Shaping a nanobody against a bacterial HIT domain protein

The target is a histidine triad (HIT) domain protein from Gammaproteobacteria. The site in question combines helical surface with neighbouring loops and offers aromatic, aliphatic and charged side chains as well as exposed backbone. All structures and outcomes here are computed, and none comes from a binding experiment.

Target sequence: MFSLDSRLQRDTHAIASLPLSELLLMNDSQYPWLILVPRRGDVRELVELSDEDQLQLQRESNAIAHLLLDKFAAAKLNIAALGNVVPQLHTHHIARYPNDAAWPAPVWGAVEPVSYGDDELQTCKQLIHAGLELFAAHWQV

Starting nanobody: QVQLVESGGGLVQVGGSLRLSCVVSGSNFRFLPVGWYRQAPGKRREMVADISWLGRKKYAGSVKGRFTISRDNAKKTSYLQMNNVKPEDTGVYYCRLGRSPPYWGQGTQVTVSS

The predicted pose of the binder on its target:
Amino acid sequence: MFSLDSRLQRDTHAIASLPLSELLLMNDSQYPWLILVPRRGDVRELVELSDEDQLQLQRESNAIAHLLLDKFAAAKLNIAALGNVVPQLHTHHIARYPNDAAWPAPVWGAVEPVSYGDDELQTCKQLIHAGLELFAAHWQV
Amino acid sequence: QVQLVESGGGLVQVGGSLRLSCVVSGSNFRFLPVGWYRQAPGKRREMVADISWLGRKKYAGSVKGRFTISRDNAKKTSYLQMNNVKPEDTGVYYCRLGRSPPYWGQGTQVTVSS
């Protein structure tokens, strides 16, 4: 049965449940950084999902990408699945800006994370939820 | 191309107040942190204040309680309100945008006179 990895739970804020995936916000306020985790037990790699689930995950990923481009004005997206520490399949979606904290490098290992404060988290969640409303059509096919 | 233009510097009496502005063009200002730095003659450039894209403020100990950083995302502008200025506040004040690498303005001179 599906259970979210404890390291993902510890390091993120829960945002929403999409038709297939849990949507998480990485607890690093230096980057708008969203994570999709398909609710399928014992799945470690994308190829282990059924064809239908792979298509649905891509629809949800497209909605998150549009959200980051629109509501967070991302100059570029970094989209990756990195599972050496957390083997549970999860896909990162990161808004990147020239001269952000890690530019042009990947965010992993670049600088120490800076956690969201409570008011900052609420502000960020409001932007995310507005984007989810705007782009929900991408996953409802 | 990113440009940062500082203004509002000048001569101010000890104990007085001054407001610096940094107008940014050519960048995604709203989602980047902004900082104010200063450099006195013969000294290294030092951090004065920093504000995150979410509004979290950080100050050097020497200015805490006297200076206030703010930002106006609609105008792509950061402000440094300098109150109760001291002679040691004299220097060139620079605006910094982003982290890696930072963008810098040309600086604005602040001179505190008795």

Residues are numbered sequentially along each chain, without an antibody numbering scheme. In the starting model, the nanobody's CDR1 lies against the target's Phe72, Ala73, Tyr97 and Asp100. CDR2 reaches target Ser29, Phe72 and the helix bearing Glu120, while CDR3 follows the target loop from Asn99 to Trp103. Each round mutates the template, meaning the best design so far, and is judged against it.

The first round combines F31L, S52Y and S100G, and is expected to hurt binding badly. In the template, binder Phe31 rests on target Phe72, Ala73 and Tyr97, binder Ser52 grazes target Glu120, and binder Ser100 hydrogen-bonds to the backbone of target Asp100 and Trp103. The variant has no reliable placement on the target, and any of the mutations could be responsible.

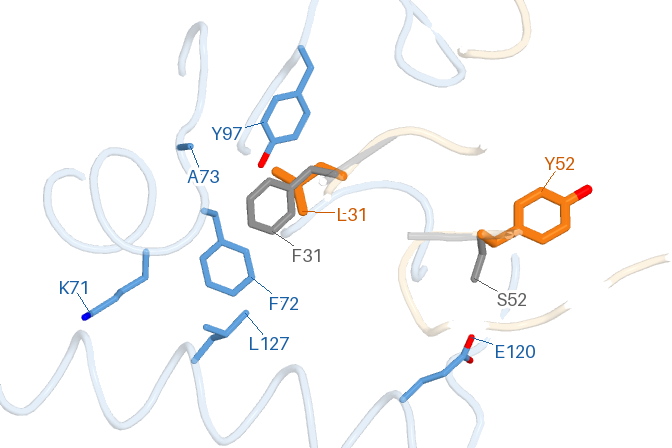
F31L and S52Y overlaid on the template's pose near target Phe72, Tyr97 and Glu120, with old side chains gray, new ones orange and target residues blue. Dashes in these pictures mark polar contacts in a single prediction; some don't hold up in repeat predictions, and the text doesn't count them.

Next come N28D, F31W and R99S, which together are expected to hurt. The binder's Trp31 keeps the phenylalanine's partners, adds target Lys71 and hydrogen-bonds to the backbone of target Phe72. However, binder Asp28 loses the asparagine's hydrogen bond to the backbone of target Ala73, plausibly because a carboxylate has no hydrogen to donate. Binder Ser99 keeps its backbone bond to target Asn99 but leaves target Ala101, and binder Ser100 loses its bond to target Asp100. These losses may outweigh the tryptophan's gains.

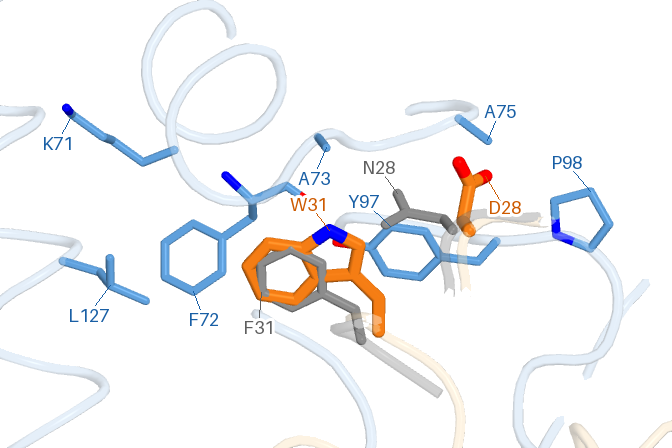
F31W and N28D beside target Lys71, Phe72, Ala73 and Tyr97.

In round 3, W53L alone is expected to hurt severely. The binder's Trp53 lies against target Phe72 and hydrogen-bonds to the backbone of target Ser29. Leucine has neither the broad ring nor its NH donor, which may explain why no credible complex emerges.

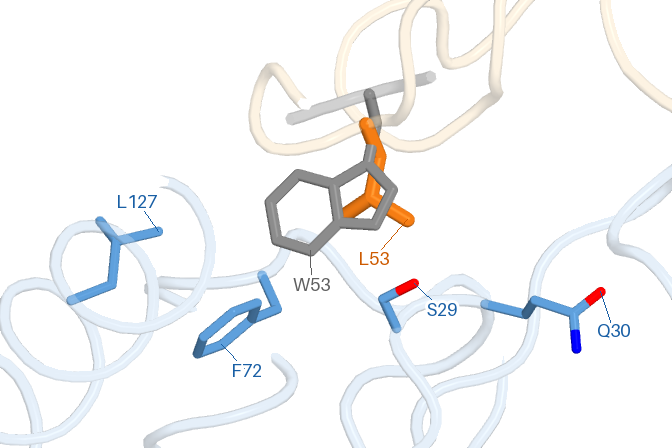
W53L next to target Ser29, Gln30, Phe72 and Leu127.

Round 4 tries R30F, R99P and P101D, a set expected to hurt greatly. Binder Arg30 only brushes target Lys71 and Leu127, but binder Arg99 and Pro101 both hydrogen-bond through their backbones to target Asn99. Proline lacks a backbone NH and could disrupt this pairing, although the failure to dock convincingly cannot be assigned to one mutation.

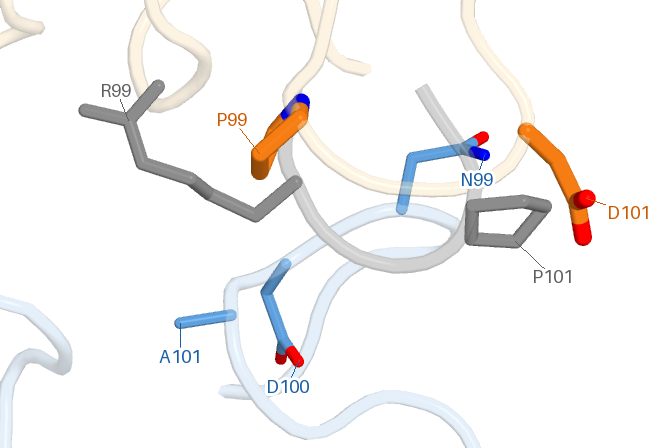
R99P and P101D along target Asn99, Asp100 and Ala101.

G98L, in round 5, is also expected to hurt sharply. The binder's Gly98 makes only glancing contact with target Asn99, yet leucine here leaves the placement uncertain. There may be no room for the side chain, or CDR3 may need a backbone shape that glycine adopts more easily.

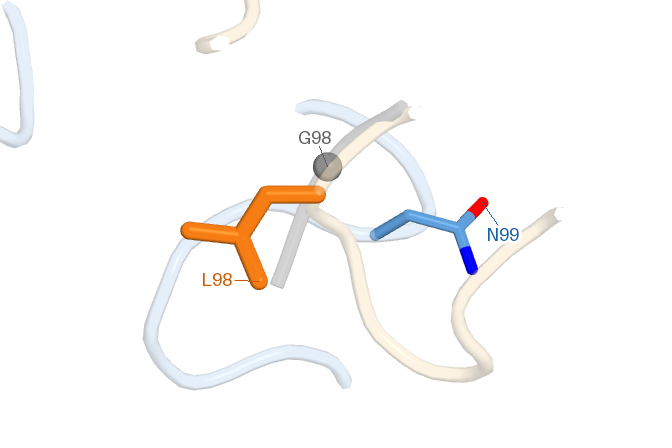
G98L overlaid on the template's pose beside target Asn99.

Round 6 tests S52Y by itself, and it is expected to hurt a great deal. Binder Ser52 scarcely meets target Glu120, so there is little contact to lose; more likely, the bulky ring crowds CDR2. No dependable pose remains, so this mutation could have been enough to spoil the first round.

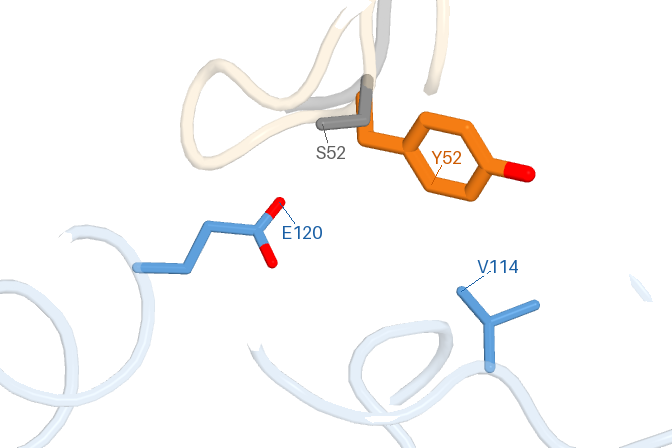
S52Y near target Val114 and Glu120.

The conservative mutation L32V follows and is expected to hurt markedly. Binder Leu32 leans on target Asp100, whereas the valine variant finds no convincing fit. Shorter and branched closer to the backbone, valine may not reach the target loop.

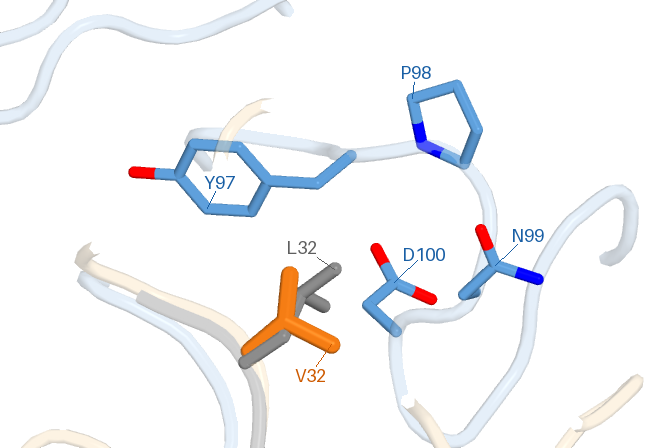
L32V facing target Tyr97, Pro98, Asn99 and Asp100.

Round 8 brings together S52N, L97F and S100G, and the combination is expected to help. The binder's Asn52 still just grazes target Glu120, and its Phe97, like the leucine before, has no steady target contact. Binder Gly100 gives up the serine's bond to target Trp103 but pairs its backbone with target Asn99 as well as Asp100. Nearby, target Tyr97 trades contact with binder Asn28 for contact with binder Leu32. Glycine's flexibility may let CDR3 settle against the target loop, though the credit belongs to the set. All three mutations enter the template.

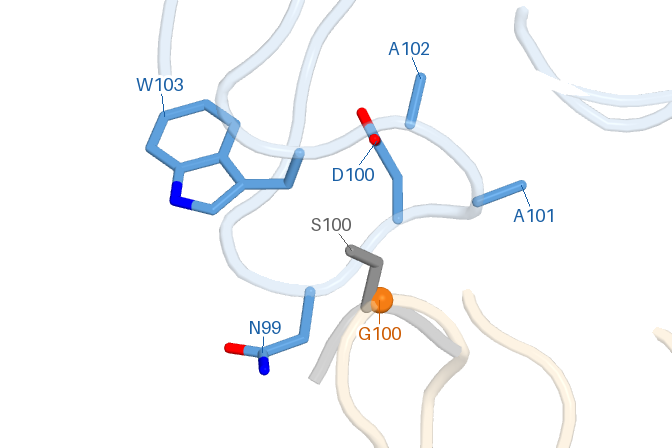
S100G alongside the target loop from Asn99 to Trp103.

On this new template, L32F, G98F and R99L are expected to hurt heavily. Binder Leu32 had been touching target Tyr97 and Asp100, with binder Gly98 and Arg99 beside target Asn99; now the binding mode is unresolved. Bulk at position 98 is a reasonable suspect after G98L, but the other mutations may contribute.

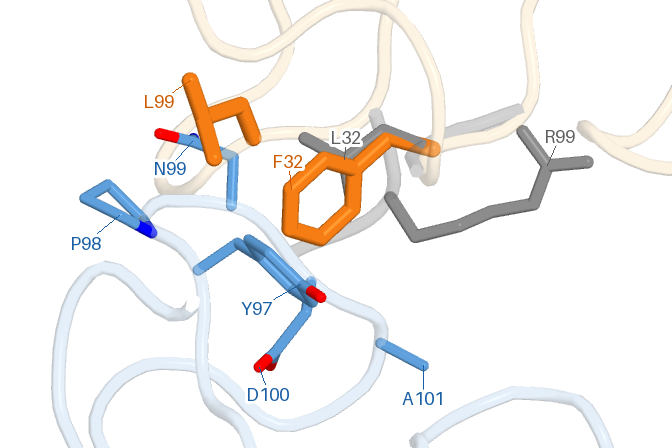
L32F and R99L overlaid on the template's pose beside target Tyr97 through Ala101.

A large setback comes in round 10, where F31L, G100L and Y103K are expected to hurt. They remove the binder ring that sits on target Phe72 and Tyr97, the glycine that pairs with the target loop, and the tyrosine that lies against and hydrogen-bonds to target Asn99. With no trustworthy pose, their effects cannot be separated.

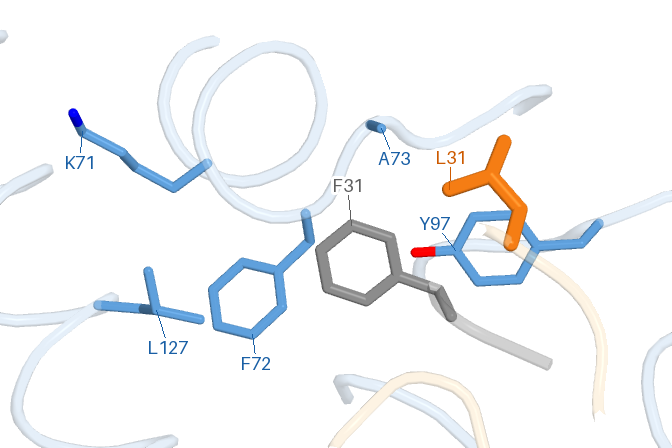
F31L among target Lys71, Phe72, Ala73, Tyr97 and Leu127.

Round 11 makes only F31I, which is expected to hurt badly. Isoleucine is hydrophobic too, but it cannot present the flat face that binder Phe31 offers to target Phe72, Ala73 and Tyr97. The loss of a credible complex suggests that shape matters here as well as hydrophobicity.

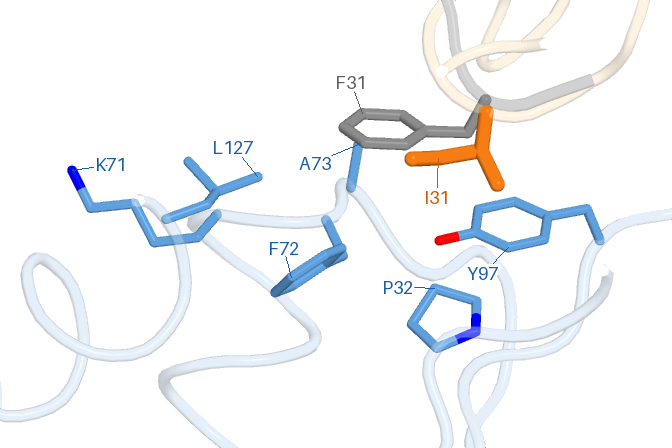
F31I with target Pro32, Phe72, Ala73, Tyr97 and Leu127.

F31Y, L54I and G100L, in round 12, are expected to hurt severely and give no reliable pose. Tyrosine keeps the binder's ring at 31 but adds a hydroxyl that may be hard to accommodate. Isoleucine reshapes binder position 54, where leucine fits against target Tyr116, Glu120 and Thr123, and leucine again displaces binder Gly100. The result does not rule out tyrosine on its own.

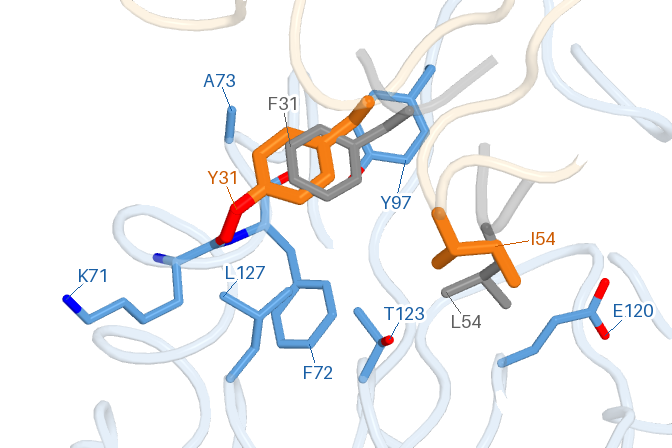
F31Y and L54I near target Phe72, Tyr97, Glu120 and Thr123.

Round 13 applies F31L, L54V and R56K, a combination expected to hurt greatly. The binder loses its ring at 31 and some reach at 54. Its Arg56 forms a salt bridge with target Glu120 and a hydrogen bond to the backbone of target Ser115, and lysine, though still positive, may not span both. The variant cannot be placed with confidence, leaving the cause open.

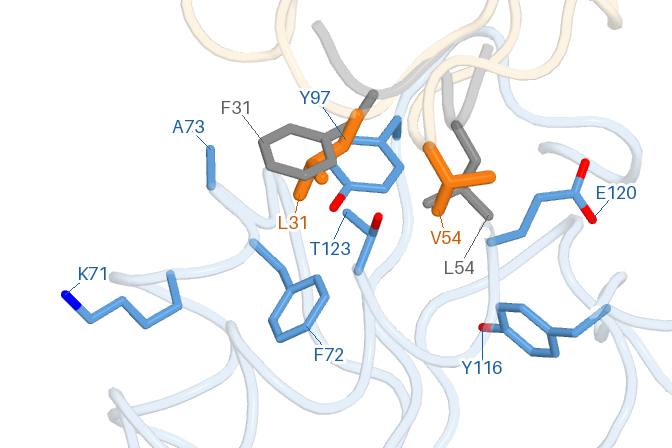
F31L and L54V near target Phe72, Tyr97, Tyr116, Glu120 and Thr123.

In round 14, the single mutation P101R is expected to help. Where binder Pro101 made a backbone hydrogen bond to target Asn99, the long arginine side chain lies against target Pro104. The surroundings shift too: binder Phe97 gains a backbone bond to target Asn99, binder Leu32 reaches that same residue, and binder Asn28 settles on target Ala73. Binder Gly100 and Tyr103 lose their hydrogen bonds to the target loop, so the benefit seems to come from a better overall fit rather than more hydrogen bonding. P101R joins the template.

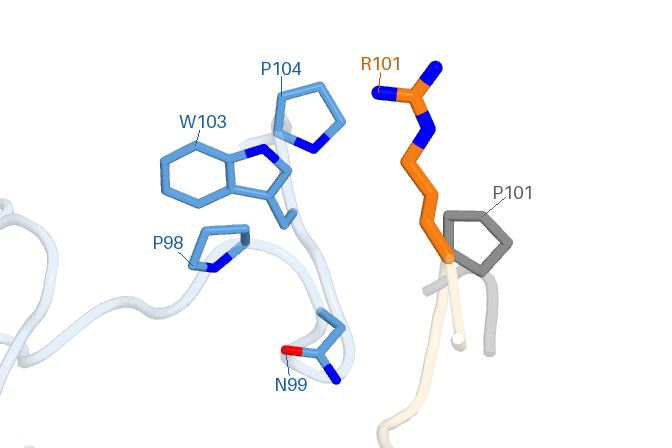
P101R beside target Pro98, Asn99, Trp103 and Pro104.

R99I comes next and is expected to hurt sharply. Binder Arg99 pairs backbone to backbone with target Asn99 and touches target Ala101, but with isoleucine no convincing complex forms. Branching next to the backbone may obstruct this close approach.

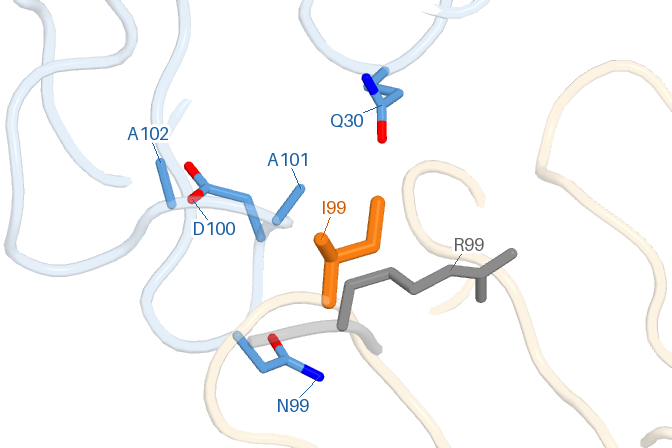
R99I overlaid on the template's pose near target Gln30 and Asn99 through Ala102.

Round 16 tries R99A, which is expected to leave binding about the same. Binder Ala99 keeps both the backbone bond to target Asn99 and the contact with target Ala101. Binder Gly100 regains its bond to target Asp100, while binder Asn28 slips off target Ala73. Arginine's charge and length thus appear dispensable, and isoleucine's problem was probably its shape. The template keeps Arg99.

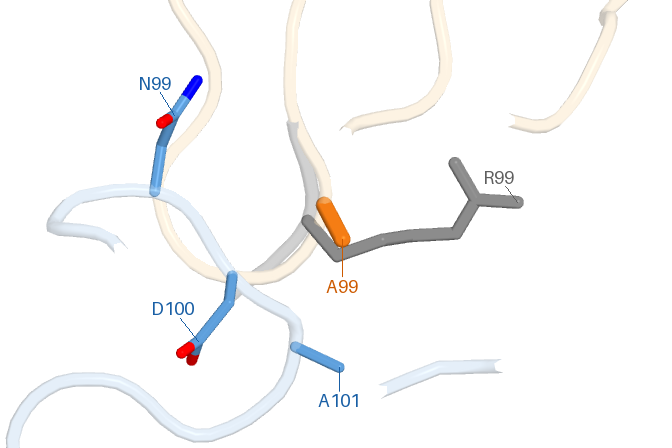
R99A beside target Asn99, Asp100 and Ala101.

Round 17 restores an original residue with F97L, and this is expected to hurt considerably. Binder Leu97 keeps the backbone bond to target Asn99, binder Gly100 and Arg101 gain bonds to that residue, and binder Asn28 moves from target Ala73 to Tyr97. These contacts do not explain the decline. The phenylalanine may support the shape of CDR3 from within the nanobody.

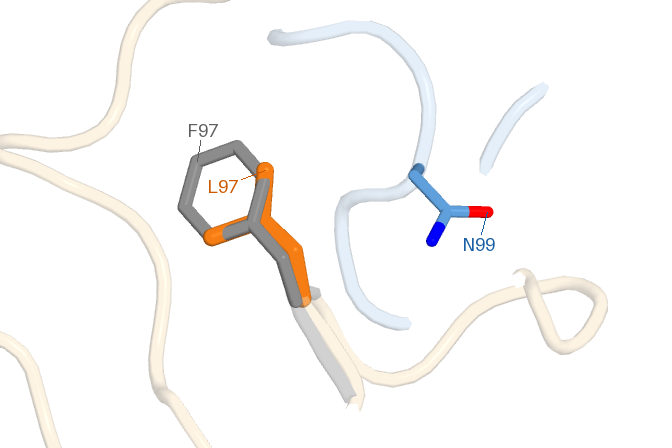
F97L near target Asn99.

With F31N, round 18 is expected to hurt badly. In this template, binder Phe31 nestles among target Lys71, Phe72, Ala73, Tyr97 and Leu127. A small polar amide is probably a poor match for this largely nonpolar patch, and the variant has no dependable pose.

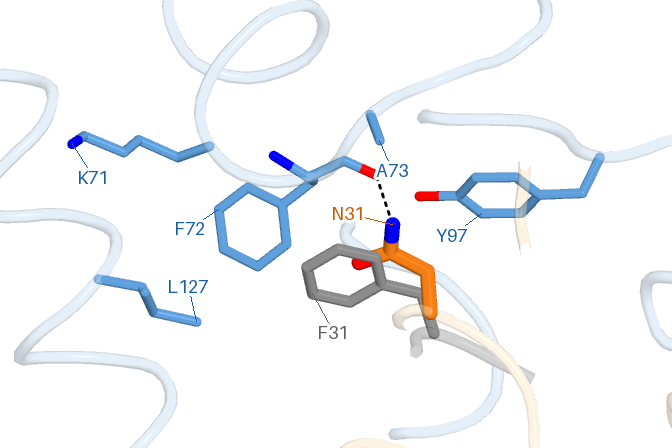
F31N among target Lys71, Phe72, Ala73, Tyr97 and Leu127.

The best design is therefore the template from round 14, carrying S52N, L97F, S100G and P101R. It is predicted to bind much better than the starting nanobody, with moderate confidence in the modelled interface.

Final nanobody: QVQLVESGGGLVQVGGSLRLSCVVSGSNFRFLPVGWYRQAPGKRREMVADINWLGRKKYAGSVKGRFTISRDNAKKTSYLQMNNVKPEDTGVYYCRFGRGRPYWGQGTQVTVSS

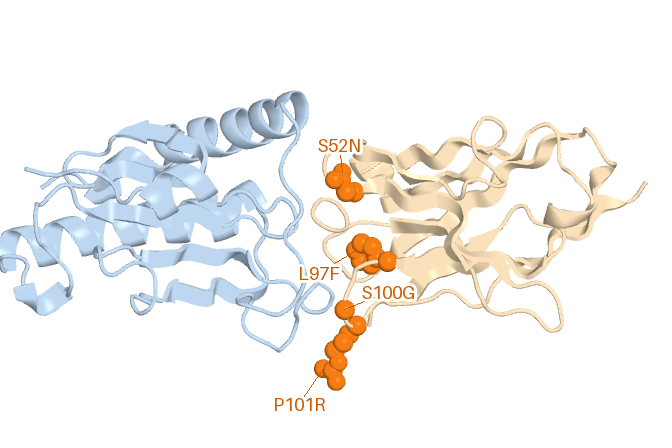
The whole final complex, with the target pale blue, the nanobody pale orange and side chains that differ from the start as orange spheres.

For this target, the predictions favor phenylalanine at binder position 31, covering the patch around target Phe72 and Tyr97, with Leu32 beside it. In CDR2 they favor Trp53, which in the final model hydrogen-bonds to target Ser29 and lies against target Cys124. Binder Leu54 and Arg56 provide packing and a salt bridge at target Glu120, though neither was tested alone. CDR3 fares best with its backbone close to target Asn99, using Phe97, Gly98, arginine or alanine at 99, and Arg101 against target Pro104. The binder's Asn52 and Gly100 are supported only as part of a set.

The predictions argue against isoleucine or asparagine at binder position 31, valine at 32, leucine at 53 or 97, and isoleucine at 99. They also discourage bulky side chains at binder positions 52 and 98, where the original residues make little contact but appear to have little room to grow.